User: The target is a HicB family protein from Variovorax, possibly just one domain of it.

Target sequence: MRHSQKHRGKTIVVHARHREHRHGYAWTYSVEELPAIAGCGITGDDPGAREIALRQAMCAARRAIDQLDEARIPPGGGTPGLAMG

Starting nanobody, numbered sequentially along the chain: QVQLAETGGGLVQPGGARTLSCAASESLSDINRIGWYRQAPGKPRELVAEIGFTGTLYYGDSLKGRFTISRDNAANTVNLQMNNLAPEDTALYYCNARTFEDLTLRHYWGQGTQVTVSS

A model of the two together, with the target as the first chain:
Amino acid sequence: MRHSQKHRGKTIVVHARHREHRHGYAWTYSVEELPAIAGCGITGDDPGAREIALRQAMCAARRAIDQLDEARIPPGGGTPGLAMG
Amino acid sequence: QVQLAETGGGLVQPGGARTLSCAASESLSDINRIGWYRQAPGKPRELVAEIGFTGTLYYGDSLKGRFTISRDNAANTVNLQMNNLAPEDTALYYCNARTFEDLTLRHYWGQGTQVTVSS
């Protein structure tokens, strides 16, 4: 089941599913208004792992949106990377 | 895997209207984004319209105001209403779906349906 949340005017969609024949959950996020912004990750099989995966996905999405709004540039002249799907 | 089938193409007069429909083999609730692209001869494929899982709409820059995308979850279809058609709208119209499979973002395409606007 997918979940959604509004954050700073953007619509975050997250999903988590147990990985077939593997340990853990795969989680993903996307931002509907910014289709180039997406990410993924994996959690373990600990109790509550699916809920942890959904929270990680949501946190990652919120962080990605926050970084765009702040337009931050690291002191070393580098550009922070955003996950691109 | 997602299979997409487009219908509703054909010949239409300038100023006319037409509705395209895209039927998906998977529930729309399992698809992150679904919509329409088009390709005219000799031109790159361009976004027409997309609708996200929560209903968020995204339109290509050159098409706003004349085209409307909607989804029908009961019919498992995504529809493109095209109004005030002009010869520059002549193109092959493709349904496209985007969703994650495990950790990979996948794109699925239909075969396309031709819309031809002629005098």

Advisor: All structures and outcomes here come from computational prediction, with no experimental check.

User: The first design puts lysine in place of the nanobody's Phe53 and serine in place of Leu103. Phe53, in CDR2, rests against target Arg2 and Val13, and its backbone hydrogen-bonds to target Glu32. Leu103, in CDR3, sits on target Ala26, Cys40 and Ile42. What happens?

Advisor: It is predicted to bind far worse, with no reliable pose. Both mutations trade hydrophobic packing for a polar group, so either could be responsible. The starting nanobody remains the template, the best design so far.

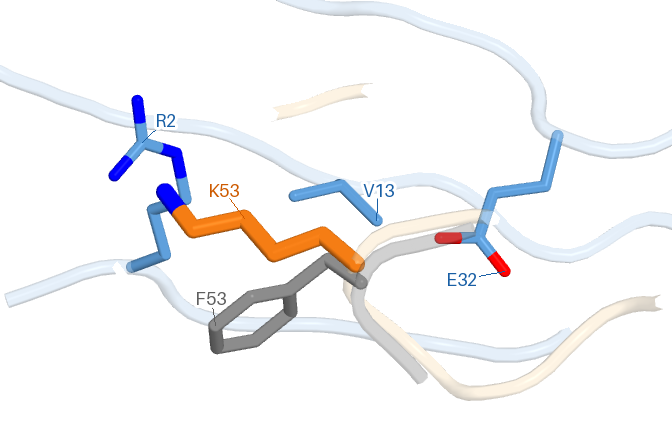
Lysine in place of Phe53, overlaid on the template's pose by target Arg2, Val13 and Glu32, with the old side chain gray, the new orange and target residues blue. Only one of the repeated predictions is pictured each time, with dashes for its possible hydrogen bonds; some don't hold up in repeat predictions, and the text doesn't count them.

User: What about arginine in place of Thr54 and histidine in place of Thr56? Both CDR2 threonines hydrogen-bond to target Glu32 and lie against it, and Thr54 also touches target Thr11.

Advisor: Predicted binding is much worse, and the complex is uncertain. A positive charge might seem to suit glutamate, but it probably cannot replace these short, well-placed hydroxyls.

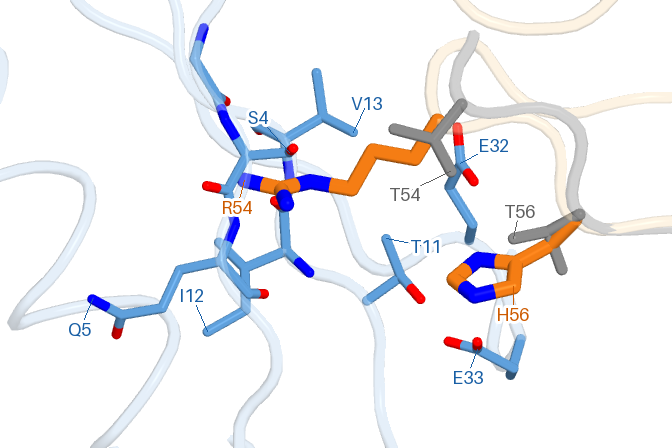
Arg54 and His56 overlaid on the template's pose, near target Thr11, Glu32 and Glu33.

User: Next come leucine in place of Asn32, histidine in place of Arg33 and tyrosine in place of Phe100. In CDR1, Asn32 hydrogen-bonds to target Arg2 and Ser30, while Arg33 bonds to the target's Glu32 backbone and touches its Pro35. Phe100 covers target Thr28 and Ala38.

Advisor: This design is predicted to bind worse and lacks a dependable pose. Leucine cannot make the asparagine's hydrogen bonds, which may matter, though no mutation is isolated.

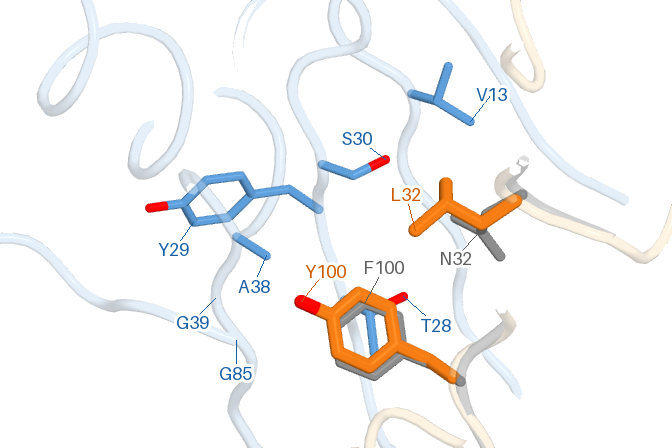
Tyr100 and Leu32 overlaid on the template's pose, near target Thr28, Ser30 and Ala38.

User: And valine in place of Ser29, with serine in place of Gly52? The Ser29 backbone hydrogen-bonds to target Arg2, and Gly52 only grazes target Glu32.

Advisor: The prediction is far worse binding, without a settled pose. Those light contacts don't explain it; perhaps CDR2 has no room for a side chain at 52.

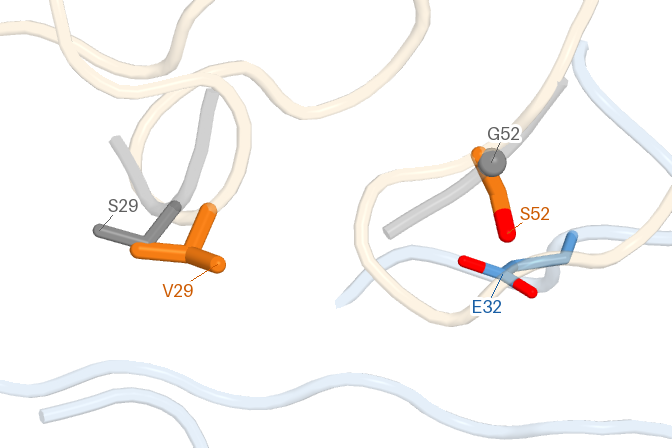
Val29 and Ser52 overlaid on the template's pose, with target Glu32.

User: In CDR3, how about glycine in place of Arg98, which brushes target Pro35, and asparagine in place of Asp102, which forms a salt bridge with target Arg19?

Advisor: It too is predicted to bind far worse, with no trustworthy pose. Asparagine removes the charge that pairs with Arg19, and glycine may loosen the loop.

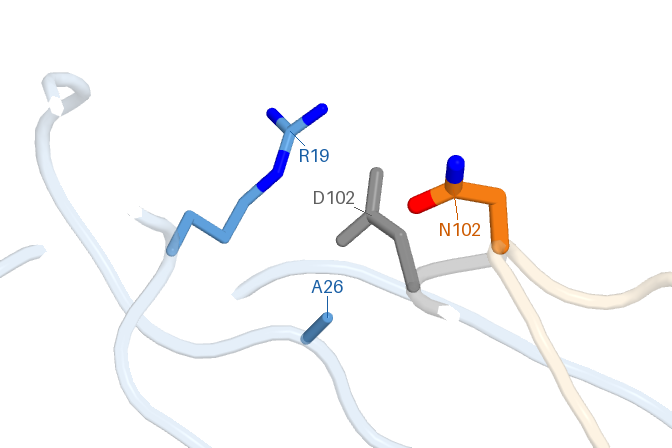
Asn102 overlaid on the template's pose, near target Arg19 and Ala26.

User: Now tryptophan in place of Phe100 and valine in place of Arg106. Phe100 lies on target Thr28 and Ala38; Arg106 has no lasting target contact.

Advisor: This design is predicted to bind better and becomes the template. Trp100 covers target Thr28, Gly39 and Cys40, while Val106 stays clear. Asp102 gains a salt bridge to target Arg22, although hydrogen bonds from Asn32 to target Ser30 and from Thr99 to target Arg2 disappear. The broader ring plausibly suits strands with such small side chains, but Val106 could contribute indirectly.

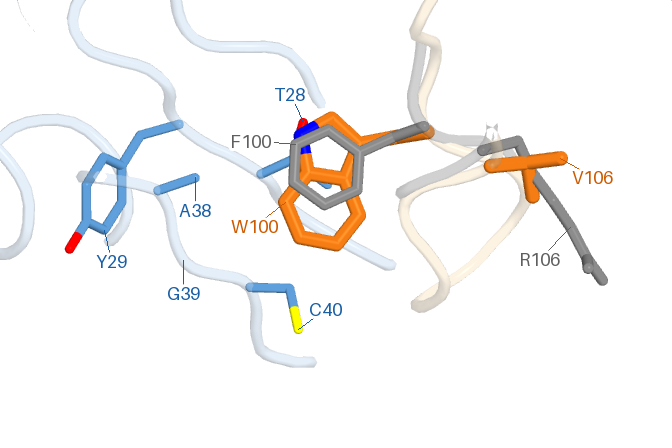
The Trp100 and Val106 mutations, with target Thr28, Gly39 and Cys40.

User: What of glutamine in place of Ile31, histidine in place of Gly52 and tryptophan in place of Leu103? Ile31 and Gly52 skim target Arg2 and Glu32 respectively; Leu103 fills the patch at target Ala26, Cys40 and Ile42.

Advisor: Much worse binding is predicted, and no clear pose emerges. Rings may crowd positions 52 and 103, though the cause cannot be singled out.

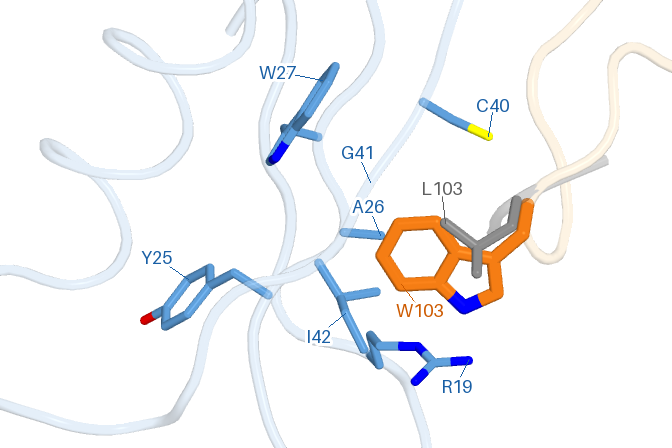
Trp103 overlaid on the template's pose, near target Ala26, Cys40 and Ile42.

User: Then arginine in place of Glu50, which makes no consistent contact, and glutamate in place of Thr54, which touches target Thr11 and hydrogen-bonds to target Glu32?

Advisor: The design is predicted to bind worse. Arg50 reaches target Pro35. Glu54 hydrogen-bonds to target Ser4 and keeps its backbone bond to Glu32, but loses the side-chain bond. Other bonds form, yet Asn32 releases target Arg2, and Arg33 releases target Glu32 and Pro35. Replacing a hydroxyl with an acid beside another acid is probably costly.

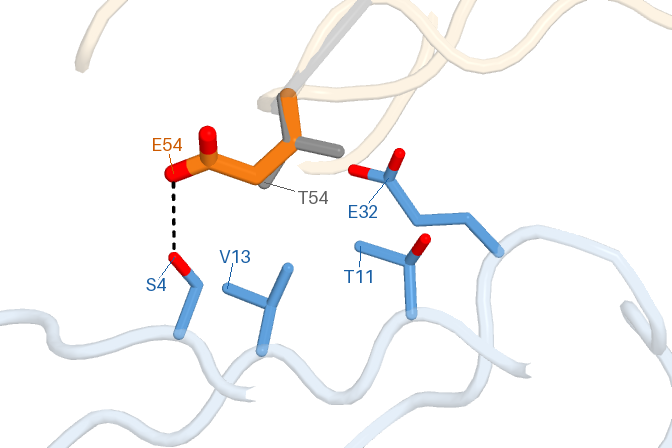
Glutamate in place of Thr54, with the old binder overlaid on the new pose, by target Ser4, Thr11 and Glu32.

User: How about serine in place of Asp30, whose backbone hydrogen-bonds to target Arg2, and aspartate in place of His107, which has no regular contact?

Advisor: It is predicted to bind about as well, so the template stays. Ser30 keeps the bond, as a backbone contact allows, and Asp107 remains off the target. Tyr58 picks up target Glu32 and Thr99 regains target Arg2, while Thr56 leaves target Glu33.

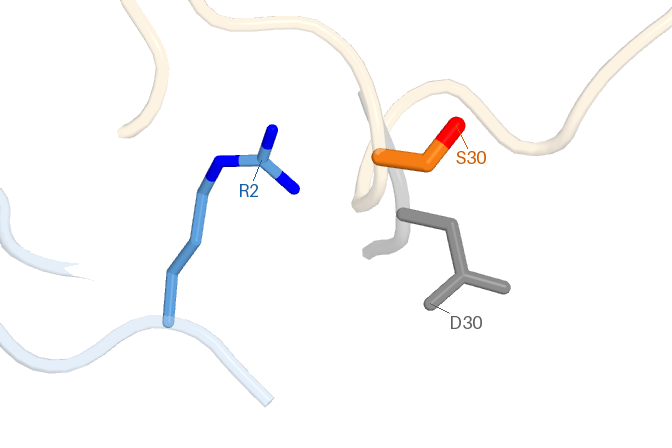
Serine in place of Asp30, beside target Arg2.

User: Next are serine in place of Asn32, tryptophan in place of Tyr58 and threonine in place of Leu103. Asn32 hydrogen-bonds to target Arg2, Tyr58 leans on target Pro35, and Leu103 contacts target Ala26, Cys40 and Ile42.

Advisor: Predicted binding is far worse, with the pose in doubt. Serine may be too short to reach Arg2, and threonine probably covers the hydrophobic patch less well than leucine.

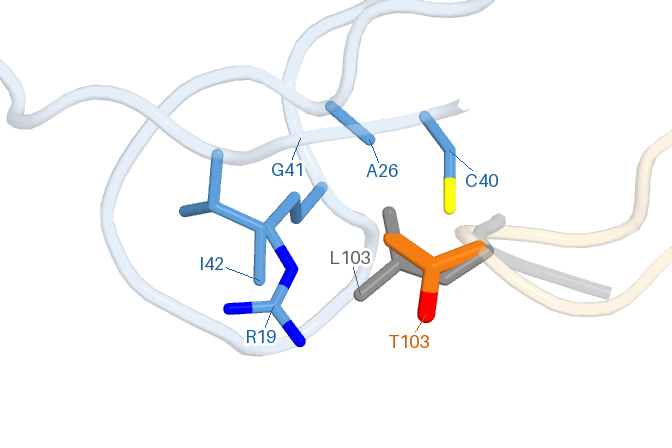
Threonine in place of Leu103, near target Ala26, Cys40 and Ile42.

User: What about lysine in place of both Gly55 and Thr56? Gly55 is just in touch with target Glu32; Thr56 hydrogen-bonds to it and also meets target Glu33.

Advisor: That is predicted to bind far worse, and its placement is unreliable. Despite the nearby acids, added charge apparently cannot make up for the hydroxyl or for a glycine that may shape the turn.

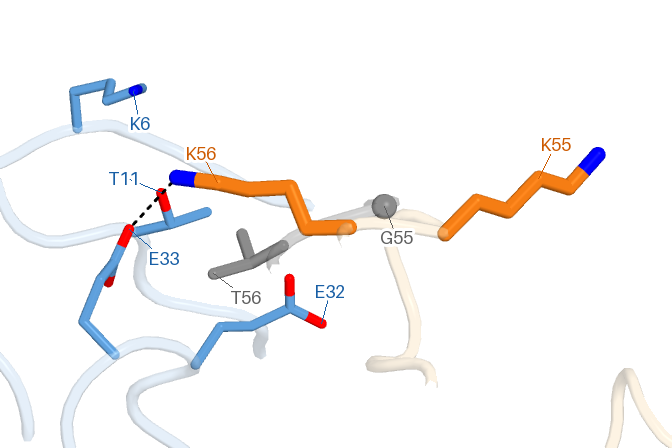
Lys55 and Lys56, near target Lys6, Glu32 and Glu33.

User: Now serine in place of Asp30 again, with arginine in place of Tyr58. Asp30 has its backbone bond to target Arg2, and Tyr58 rests on target Pro35.

Advisor: Better binding is predicted, and both mutations enter the template. Ser30 and Arg58 keep those contacts. Arg33 gains a bond to the target's Val31 backbone and touches its Glu32, and Thr99 bonds to target Arg2. Since Ser30 made no difference alongside Asp107, Arg58 is the likelier contributor. Its charge may suit target Glu32 and Glu33, though no salt bridge appears.

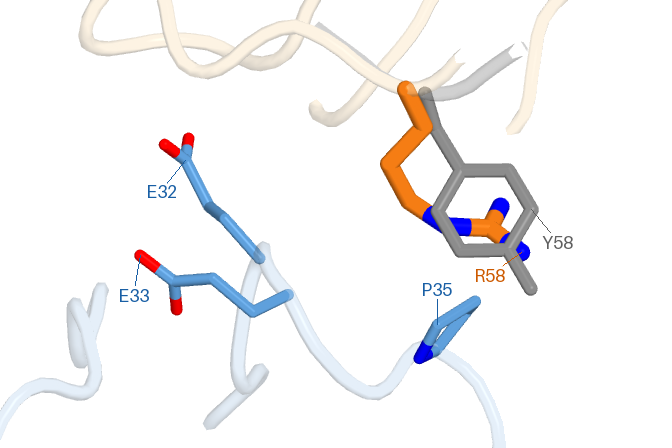
Arginine in place of Tyr58, near target Glu32, Glu33 and Pro35.

User: And aspartate in place of Asn32, which hydrogen-bonds to target Arg2, with tyrosine in place of Gly52, at the edge of target Glu32?

Advisor: This pair is predicted to bind much worse, with no convincing pose. Tyrosine probably does not fit at 52, and aspartate, though attractive to Arg2, could be repelled by Glu32.

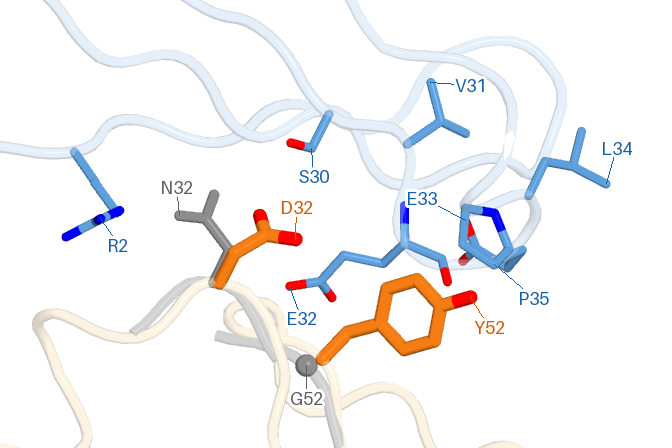
Asp32 and Tyr52 overlaid on the template's pose, near target Arg2, Ser30 and Glu32.

User: What about threonine in place of Asn32, serine in place of Thr56 and isoleucine in place of Leu105? Asn32 bonds to target Arg2, Thr56 bonds to target Glu32 and touches Glu33, and Leu105 brushes target Ala38.

Advisor: Worse binding is predicted. Thr32 loses the Arg2 bond, Ser56 keeps its bond but misses Glu33, and Ile105 only skims target Ala38 and Gly85. The recently gained Arg33 and Thr99 contacts also vanish. The shorter side chains at 32 and 56 seem to fall short of their partners.

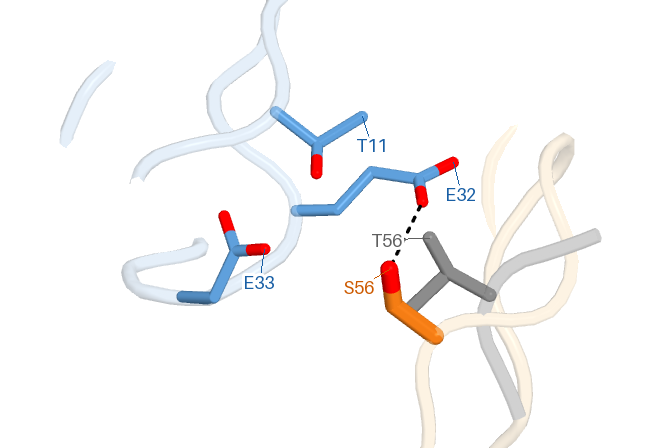
Serine in place of Thr56, near target Thr11, Glu32 and Glu33.

User: Then aspartate in place of Asn32, valine in place of Gly52 and isoleucine in place of Thr56? Asn32 bonds to target Arg2, Gly52 grazes target Glu32, and Thr56 bonds to that glutamate.

Advisor: The design is predicted to bind far worse and finds no reliable pose. It combines changes at two apparently sensitive positions with the loss of the hydroxyl at 56.

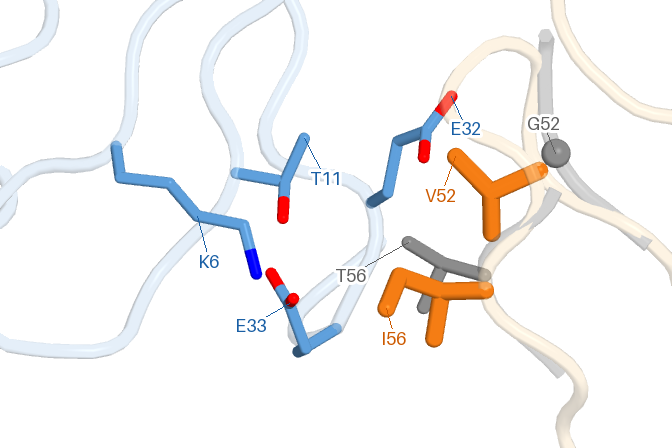
Ile56 and Val52 overlaid on the template's pose, near target Thr11, Glu32 and Glu33.

User: How about leucine in place of Ile31, glutamate in place of Asp102 and aspartate in place of His107? Ile31 lightly touches target Arg2, Asp102 pairs with target Arg19, and His107 has no stable contact.

Advisor: This is predicted to bind better, and all three carry into the template. Glu102 keeps the salt bridge and now also lies along Arg19. Leu31 and Asp107 add no contacts, and Arg33 loses target Val31 and Glu32. The longer acid is a plausible cause, though it is not isolated.

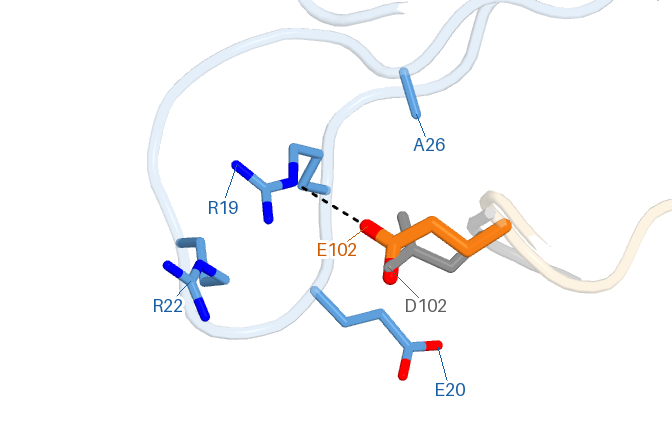
Glutamate in place of Asp102, near target Arg19, Glu20 and Arg22.

User: What about arginine in place of Ser30, tyrosine in place of Arg33 and methionine in place of Thr56? The Ser30 backbone bonds to target Arg2, Arg33 grazes target Pro35, and Thr56 bonds to target Glu32 while touching Glu33.

Advisor: It is predicted to bind worse. Arg30 keeps the backbone bond, and Tyr33 bonds to the target's Val31 backbone and rests on its Glu32 and Pro35. Met56 touches both glutamates but loses the hydrogen bond, which may outweigh those gains.

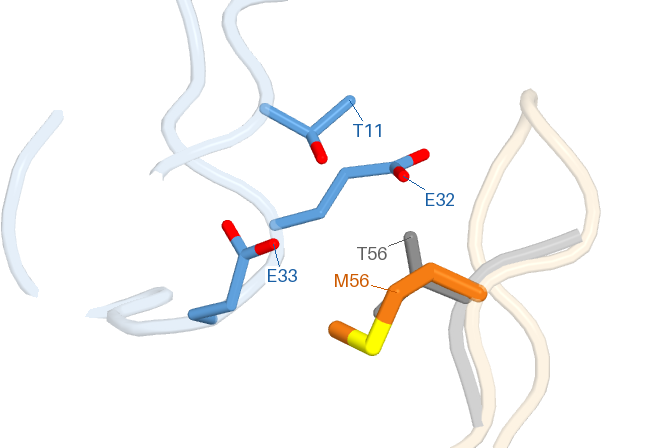
Methionine in place of Thr56, near target Thr11, Glu32 and Glu33.

User: Which design is best overall?

Advisor: The template carrying Ser30, Leu31, Arg58, Trp100, Glu102, Val106 and Asp107 has a confidently modelled interface and is predicted to bind far better than the start.

Final sequence: QVQLAETGGGLVQPGGARTLSCAASESLSSLNRIGWYRQAPGKPRELVAEIGFTGTLRYGDSLKGRFTISRDNAANTVNLQMNNLAPEDTALYYCNARTWEELTLVDYWGQGTQVTVSS

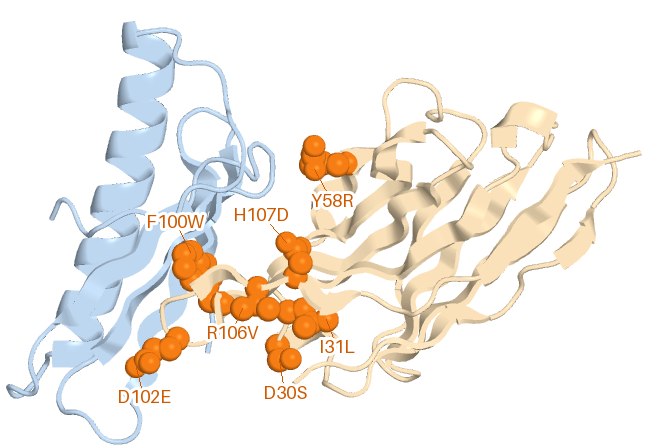
The final complex, with the target pale blue, the nanobody pale orange and changed side chains as orange spheres.

User: What does this target want from a binder?

Advisor: In CDR3, the predictions favor tryptophan at 100 across the target's Thr28 and Ala38 to Cys40, leucine at 103 on its Ala26, Cys40 and Ile42, and glutamate at 102 against its Arg19. In CDR2, they favor Phe53 on target Arg2 and Val13, threonines at 54 and 56 bonding to target Glu32, and arginine at 58 over target Pro35. Asn32, Thr99 and the binder's backbone at 29 and 30 hold target Arg2.

They argue against adding a side chain at Gly52, putting charges at 54 to 56, neutralizing 102, or replacing Asn32, Thr56 or Leu103. Every design changing several residues leaves the credit shared, so these preferences are inferences, strongest where different replacements point the same way.